# Side-chain swaps in a minibinder against eIF1A

The target is the S1-like domain of eukaryotic translation initiation factor 1A (eIF1A) from Dictyostelium discoideum: QKRELQFKEEGQEYAQVLRMLGNGRLEASCFDGEKRLCHISGRLRKKEWINNGDIILIQLRDYQNDKADVILRYN

The starting design is a helical minibinder of 81 residues: NKAERRARIRDMERSARRWVRNSRKFARKLKRLEREVKDKGVDEDKDKDLVKKAKDGKRELREEKQIARTIQRFIQEAKNQ

Backbone model:
């Protein structure tokens, strides 16, 4: 079954969920070697069930390298 | 376009290799720190915070190895399409 894989763009990074923290937050190990606290919007939480071990795409922040925002979950 | 897809998968593989390289750097740094603590005579019973940090680092390294396996599976699945 074909699926279009969304690749990272500038300012984005791949990551794996280490643990869900509750309240729309998770900790992720990112492909660039950083661990980041990631925020999940309420709309994305309603669309996606994100669990420990999932691979996600994140949007990096300009001034808070230890924080990011979840864009999507890979299957 | 299949050529473009292959190029993007190679970029993904480079990103994964960078992650693995950084994880190996962390492992070496942790091992060096443990050796320095041991050589300087830190008493495990008297400095429990340092002992806890070493144990936490070891557990963290095991988690990173599992993550590396998952990342390789993720890339392999992308290549098989």
């Amino acid at each position: 079954q074909k699926r279009e894989l969304q690749f990272k763009e500038e300012g984005q990074e791949y990551a794996q969920v280490l643990r869900m923290l509750g309240n729309g937050r998770l900790e992720a190990s990112c492909f660039d070697g950083e661990k980041r606290l990631c925020h999940i919007s309420g709309r994305l939480r309603k669309k996606e069930w994100i669990n420990n071990g999932d691979i996600i795409l994140i949007q990096l922040r300009d001034y808070q390298n230890d924080k990011a925002d979840v864009i999507l979950r890979y299957n | 376009n299949k050529a473009e897809r292959r190029a993007r998968i190679r970029d993904m593989e480079r990103s994964a290799r960078r992650w693995v390289r950084n994880s190996r750097k962390f492992a070496r740094k942790l091992k060096r720190l443990e050796r320095e603590v041991k050589d300087k005579g830190v008493d495990e019973d008297k400095d429990k915070d340092l002992v806890k940090k070493a144990k936490d680092g070891k557990r963290e390294l095991r988690e990173e190895k599992q993550i590396a396996r998952t990342i390789q599976r993720f890339i392999q699945e992308a290549k098989n399409q």

The site spans strands and loops of the target. The strands offer Y14, L18 and I55 for nonpolar packing, alongside polar Q16 and S29 and charged K35. The loops add nonpolar L5, F7 and F31 and the charges of K8 and D32.

All structures and binding effects here are computed predictions, and experiments could tell a different story. Each step is compared with the working design, the best variant so far. At first this is the starting design, which cannot be placed on the target with confidence.

## I9W/R18M

What happens when the binder's first helix takes a bulky tryptophan at position 9 and a neutral methionine at 18? I9W/R18M is predicted to impair binding and is dropped. Neither version has a reliable pose, so contacts cannot explain the loss, and neither swap can be blamed separately.

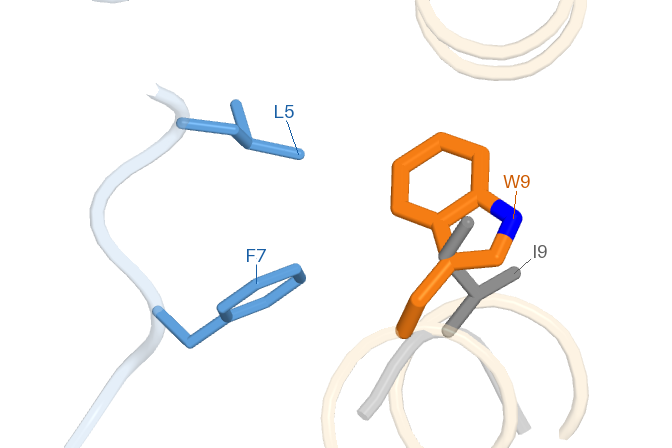
I9W near target L5 and F7, with the old side chain gray, the new one orange and the target's residues blue. These views use one predicted model apiece and draw its polar contacts as dashes; a bond that most other predictions lack is treated as absent in the text.

## R8F

How does an aromatic ring fare in place of arginine on the first helix? With R8F, computed binding goes down, so R8 stays. The swap trades a flexible, charged side chain for a rigid, nonpolar one, but with both placements uncertain we cannot tell which property matters.

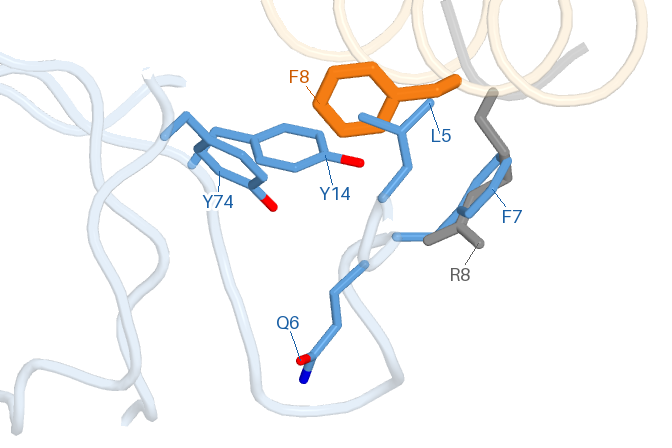
R8F with target L5, F7, Y14 and Y74, the old binder laid onto the new pose.

## Q81R

Does a positive charge on the binder's terminal loop make a difference? Q81R leaves computed binding about the same and is not kept. The pose remains unsettled. Chain ends are often mobile, which may be why this one tolerates the change.

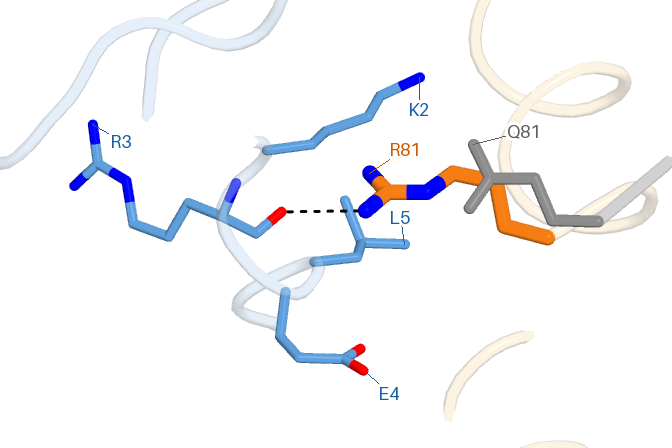
Q81R beside target K2, R3, E4 and L5.

## S15N

What if a small serine on the first helix becomes asparagine? The modelled interaction gets weaker with S15N, and serine is retained. Both side chains are polar, but the amide is larger and hydrogen-bonds with a different geometry. No dependable contacts are available to show the cause.

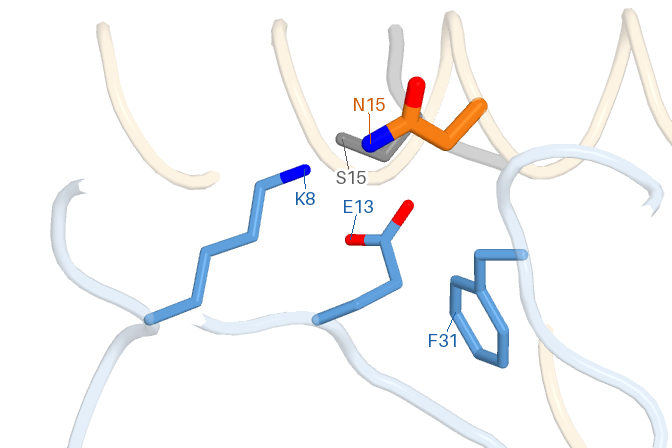
S15N with target K8, E13 and F31.

## R8Y/I71L

Suppose tyrosine goes in at position 8 while an isoleucine on the second helix becomes leucine: which way does the design move? Under R8Y/I71L the modelled interface deteriorates, and both swaps are discarded. The result echoes the earlier aromatic at position 8, though I71L could contribute and the binder still has no clear placement.

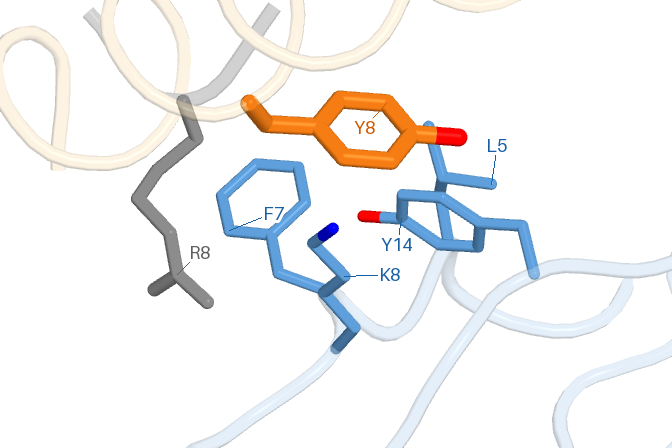
R8Y with target L5, F7, K8 and Y14.

## R5Q/R8T

What about neutral, polar replacements for two arginines on the first helix? R5Q/R8T is predicted to impair binding, so both arginines remain. The pair removes positive charge and introduces threonine, whose branching next to the backbone tends to disfavor helices. Either could matter, but there is no trustworthy pose to decide between them.

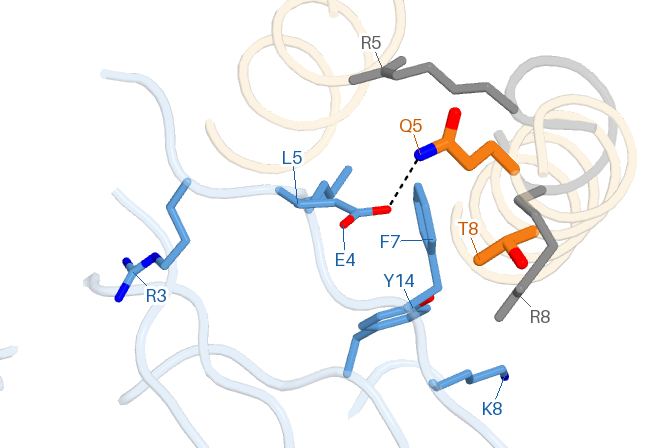
R5Q/R8T with target residues including E4, L5, F7 and Y14.

## F74Y

What does adding a hydroxyl to the binder's F74, on the second helix, do? Computed binding goes down with F74Y, and phenylalanine stays. A hydroxyl is costly to bury without a hydrogen-bond partner, although the uncertain poses leave that explanation a guess.

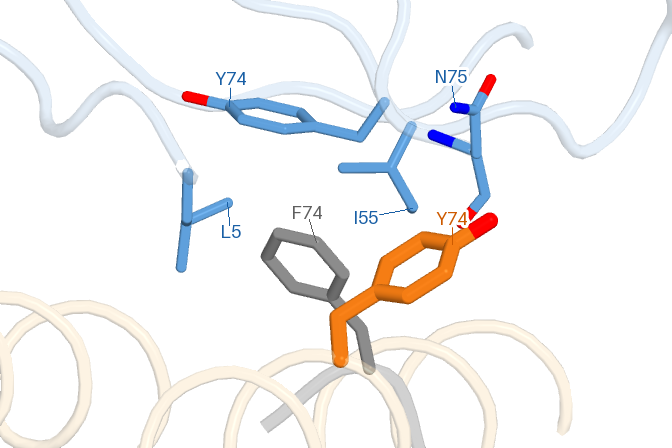
Binder swap F74Y with the target's L5, I55, Y74 and N75.

## S15A

How does position 15 respond when serine is trimmed to alanine? S15A makes the modelled interaction weaker and is set aside. Alanine usually favors helices, yet it loses here as asparagine does. Serine's particular size and hydroxyl may suit this spot, an inference without firm contacts behind it.

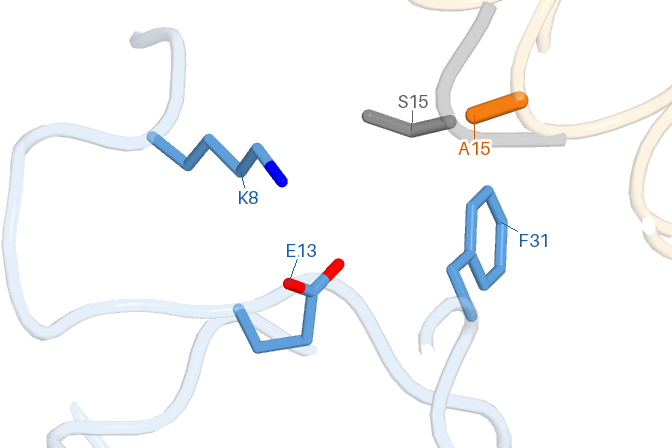
S15A with target K8, E13 and F31.

## R18I

What follows from putting a branched, nonpolar isoleucine at position 18 of the first helix? With R18I, computed binding is essentially unchanged, and the working design keeps R18. Placement is still uncertain. The charge seems dispensable in this background, which casts some suspicion on I9W in the earlier pair, though methionine and isoleucine need not behave alike.

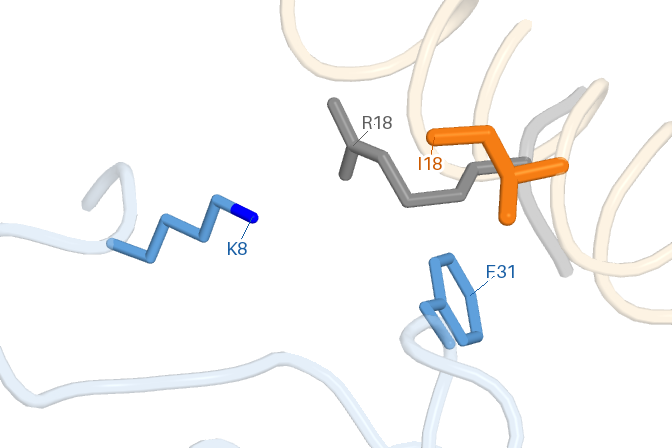
R18I beside target K8 and F31.

## R8L/F74K

What if the first helix trades a charge for leucine while the second trades a ring for lysine? The modelled interface deteriorates with R8L/F74K, and neither swap is kept. No reliable pose accounts for this. Every variant replacing binder R8 or F74 has lost ground, although only R8F and F74Y test those positions alone.

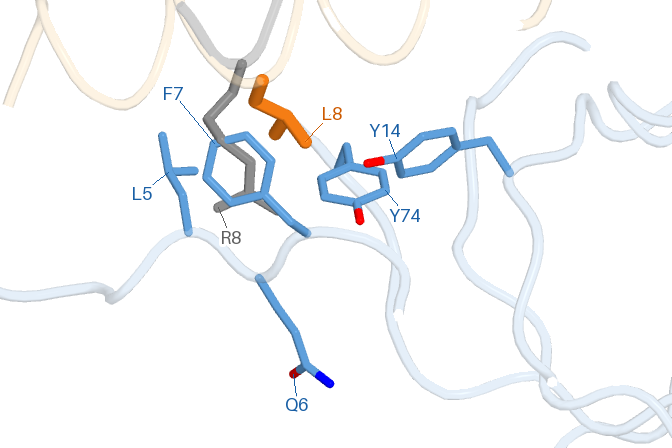
R8L with target L5, F7, Y14 and Y74, the old binder laid onto the new pose.

## E64R

How does the design respond to a charge reversal on the second helix? E64R is predicted to improve binding, and this variant becomes the working design. The binder now takes a well-defined pose, yet R64 makes no lasting contact with the target, so direct contacts do not explain the gain. The effect may be indirect, perhaps through a changed balance of charge along a stretch that also carries binder E60 and E63.

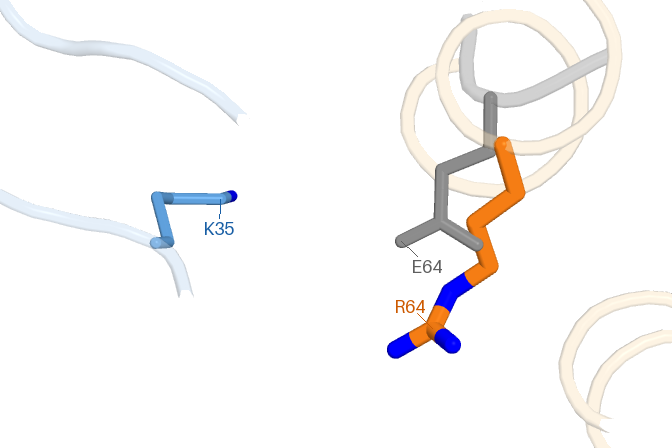
E64R with target K35.

## E63L

What happens when the neighboring glutamate becomes leucine? Computed binding goes down sharply with E63L, so the swap is rejected. In the working design, binder E63 rests against target L18 and forms a salt bridge with target R19. With leucine, the pose is no longer reliable. Leucine could offer nonpolar packing but cannot pair with a charge, which suggests that the carboxylate helps hold this arrangement.

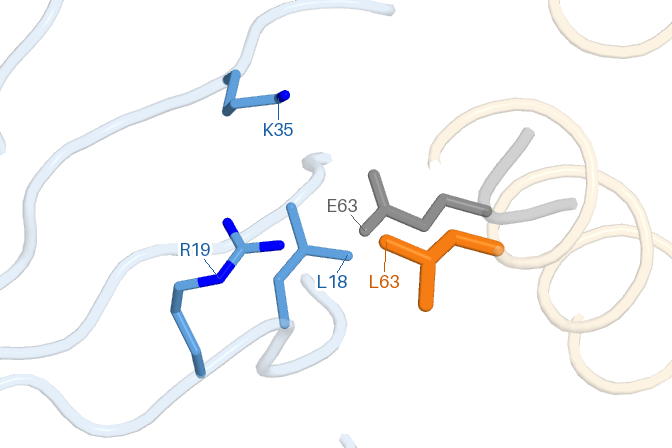
E63L with target L18, R19 and K35, the variant laid onto the earlier design's pose.

## R59H

Does it matter whether position 59, on the second helix, holds arginine or histidine? The modelled interaction gets weaker with R59H, and arginine stays. R59 has no persistent partner on the target, yet the variant loses its defined placement. Contacts leave this unexplained, though histidine's lower helix preference or mostly neutral charge could play a part.

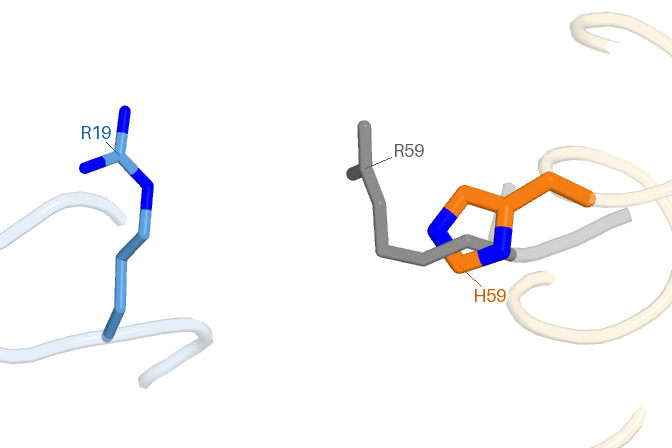
R59H with target R19.

## E60W

And if the next residue along goes from glutamate to tryptophan? E60W is predicted to impair binding severely and is discarded. Binder E60 makes a salt bridge with target K35, whereas the tryptophan variant cannot be placed with confidence. A large neutral ring cannot replace that charge pair, and its bulk may also be hard to accommodate.

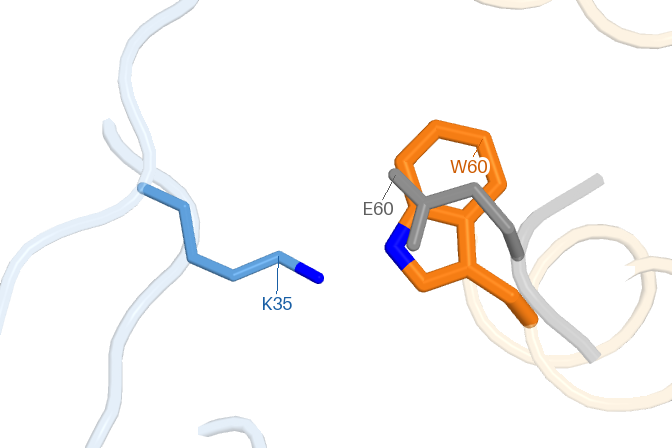
E60W with target K35, the variant laid onto the earlier design's pose.

## I71M/E77H

What comes of placing methionine and histidine farther along the second helix? With I71M/E77H the modelled interface improves, and both swaps join E64R in the working design. Binder M71 lies against target F31, as I71 did. H77 only grazes target L5, while E77 had no stable contact.

Elsewhere, binder I67 gains packing against target Q16 as binder Q66 loses it. Hydrogen bonds from binder W19 to the backbone of target F31, and from binder Q81 to the backbone of target L5, also disappear. Flexible methionine may fit the ring better, or removing a negative charge may help, but this step cannot separate the two.

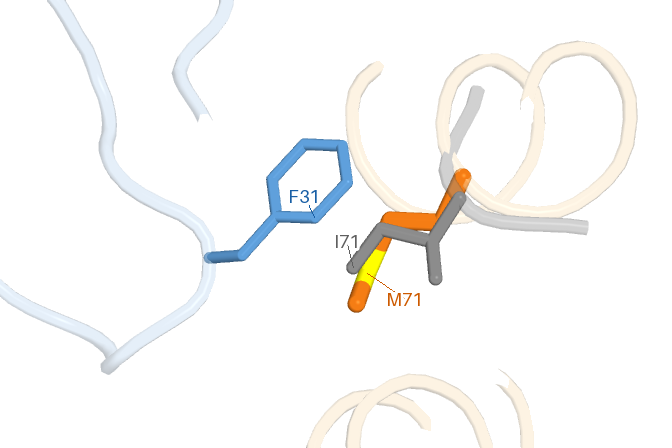
I71M beside target F31.

## I67G

What happens if position 67, on the second helix, gives up its side chain altogether? I67G makes the modelled interaction much stronger and is carried into the working design. Binder I67 was packed against target Q16 and S29, while G67 just brushes target Q16 and I55.

The pose shifts, and the first helix finds new partners. Binder D11 forms a salt bridge with target K8, binder M12 meets target L5, and binder S15 settles against target Y14. In exchange, binder R5 leaves target F7, binder W19 leaves target G33, and binder E63 loses its salt bridge with target R19, so that bridge is not needed in every pose.

Glycine usually destabilizes a helix. A plausible reading is that isoleucine props the binder away from a better fit, and that making room outweighs this cost.

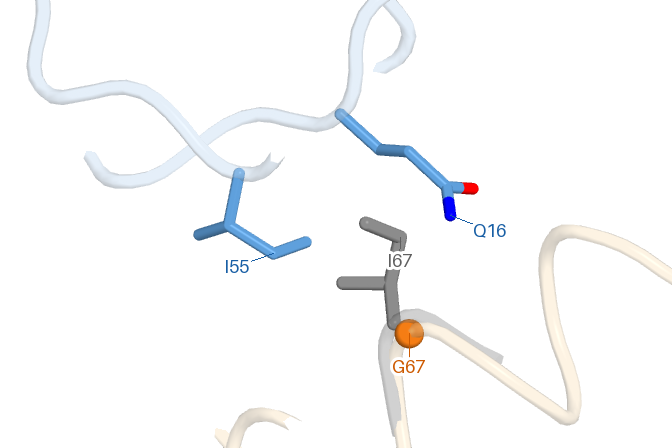
I67G with target Q16 and I55, the old binder laid onto the new pose.

## The resulting design

The best variant in the series carries E64R/I67G/I71M/E77H and is predicted to bind far better than the start, with a confidently modelled interface.

Its sequence is: NKAERRARIRDMERSARRWVRNSRKFARKLKRLEREVKDKGVDEDKDKDLVKKAKDGKRELRERKQGARTMQRFIQHAKNQ

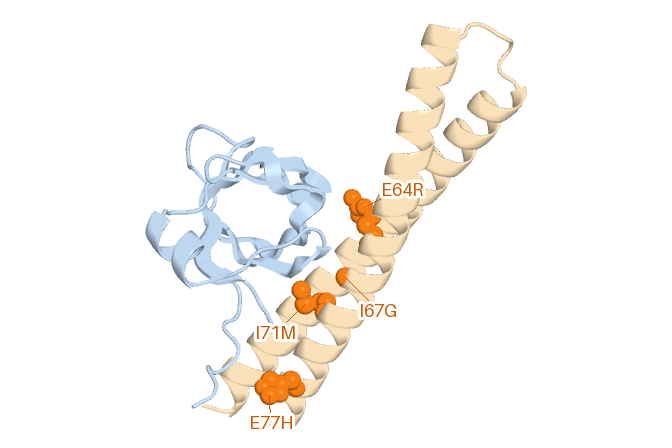
The whole final complex, with the target pale blue, the binder pale orange and the side chains that differ from the start as orange spheres.

## What does this target want from a binder?

The predictions favor two helices that together cover the target's aromatic and aliphatic side chains. On the first, binder R8, I9 and M12 gather on target F7, with M12 also reaching target L5 and joining binder S15 on target Y14. Binder W19 spreads across target Q16, S29, C30 and F31, and binder R18 lies against target F31 and D32. On the second, binder M71 meets target Y14 and F31, binder T70 meets target I55, and binder A78 meets target F7. The ring of binder F74 sits among target L5, I55, Y74 and N75.

Polar partners complete the modelled fit. Acidic side chains at binder positions 11 and 60 pair with target K8 and K35, respectively, and E60 also packs against target L18 and hydrogen-bonds to target S29. Binder N22 hydrogen-bonds to the backbone of target F31, and binder E63 has a backbone hydrogen bond with target Q16. Several of these positions are never varied, so their roles rest on the modelled structure alone.

Among the swaps, the predictions favor glycine at 67, where room appears to matter more than local packing, along with arginine at 64 and the M71/H77 pair. In the backgrounds tested, they argue most strongly against exchanging binder E60 or E63 for a hydrophobic residue. They also disfavor histidine at 59 and the replacements tried for R8, S15 and F74, though the structural reasons there are less certain.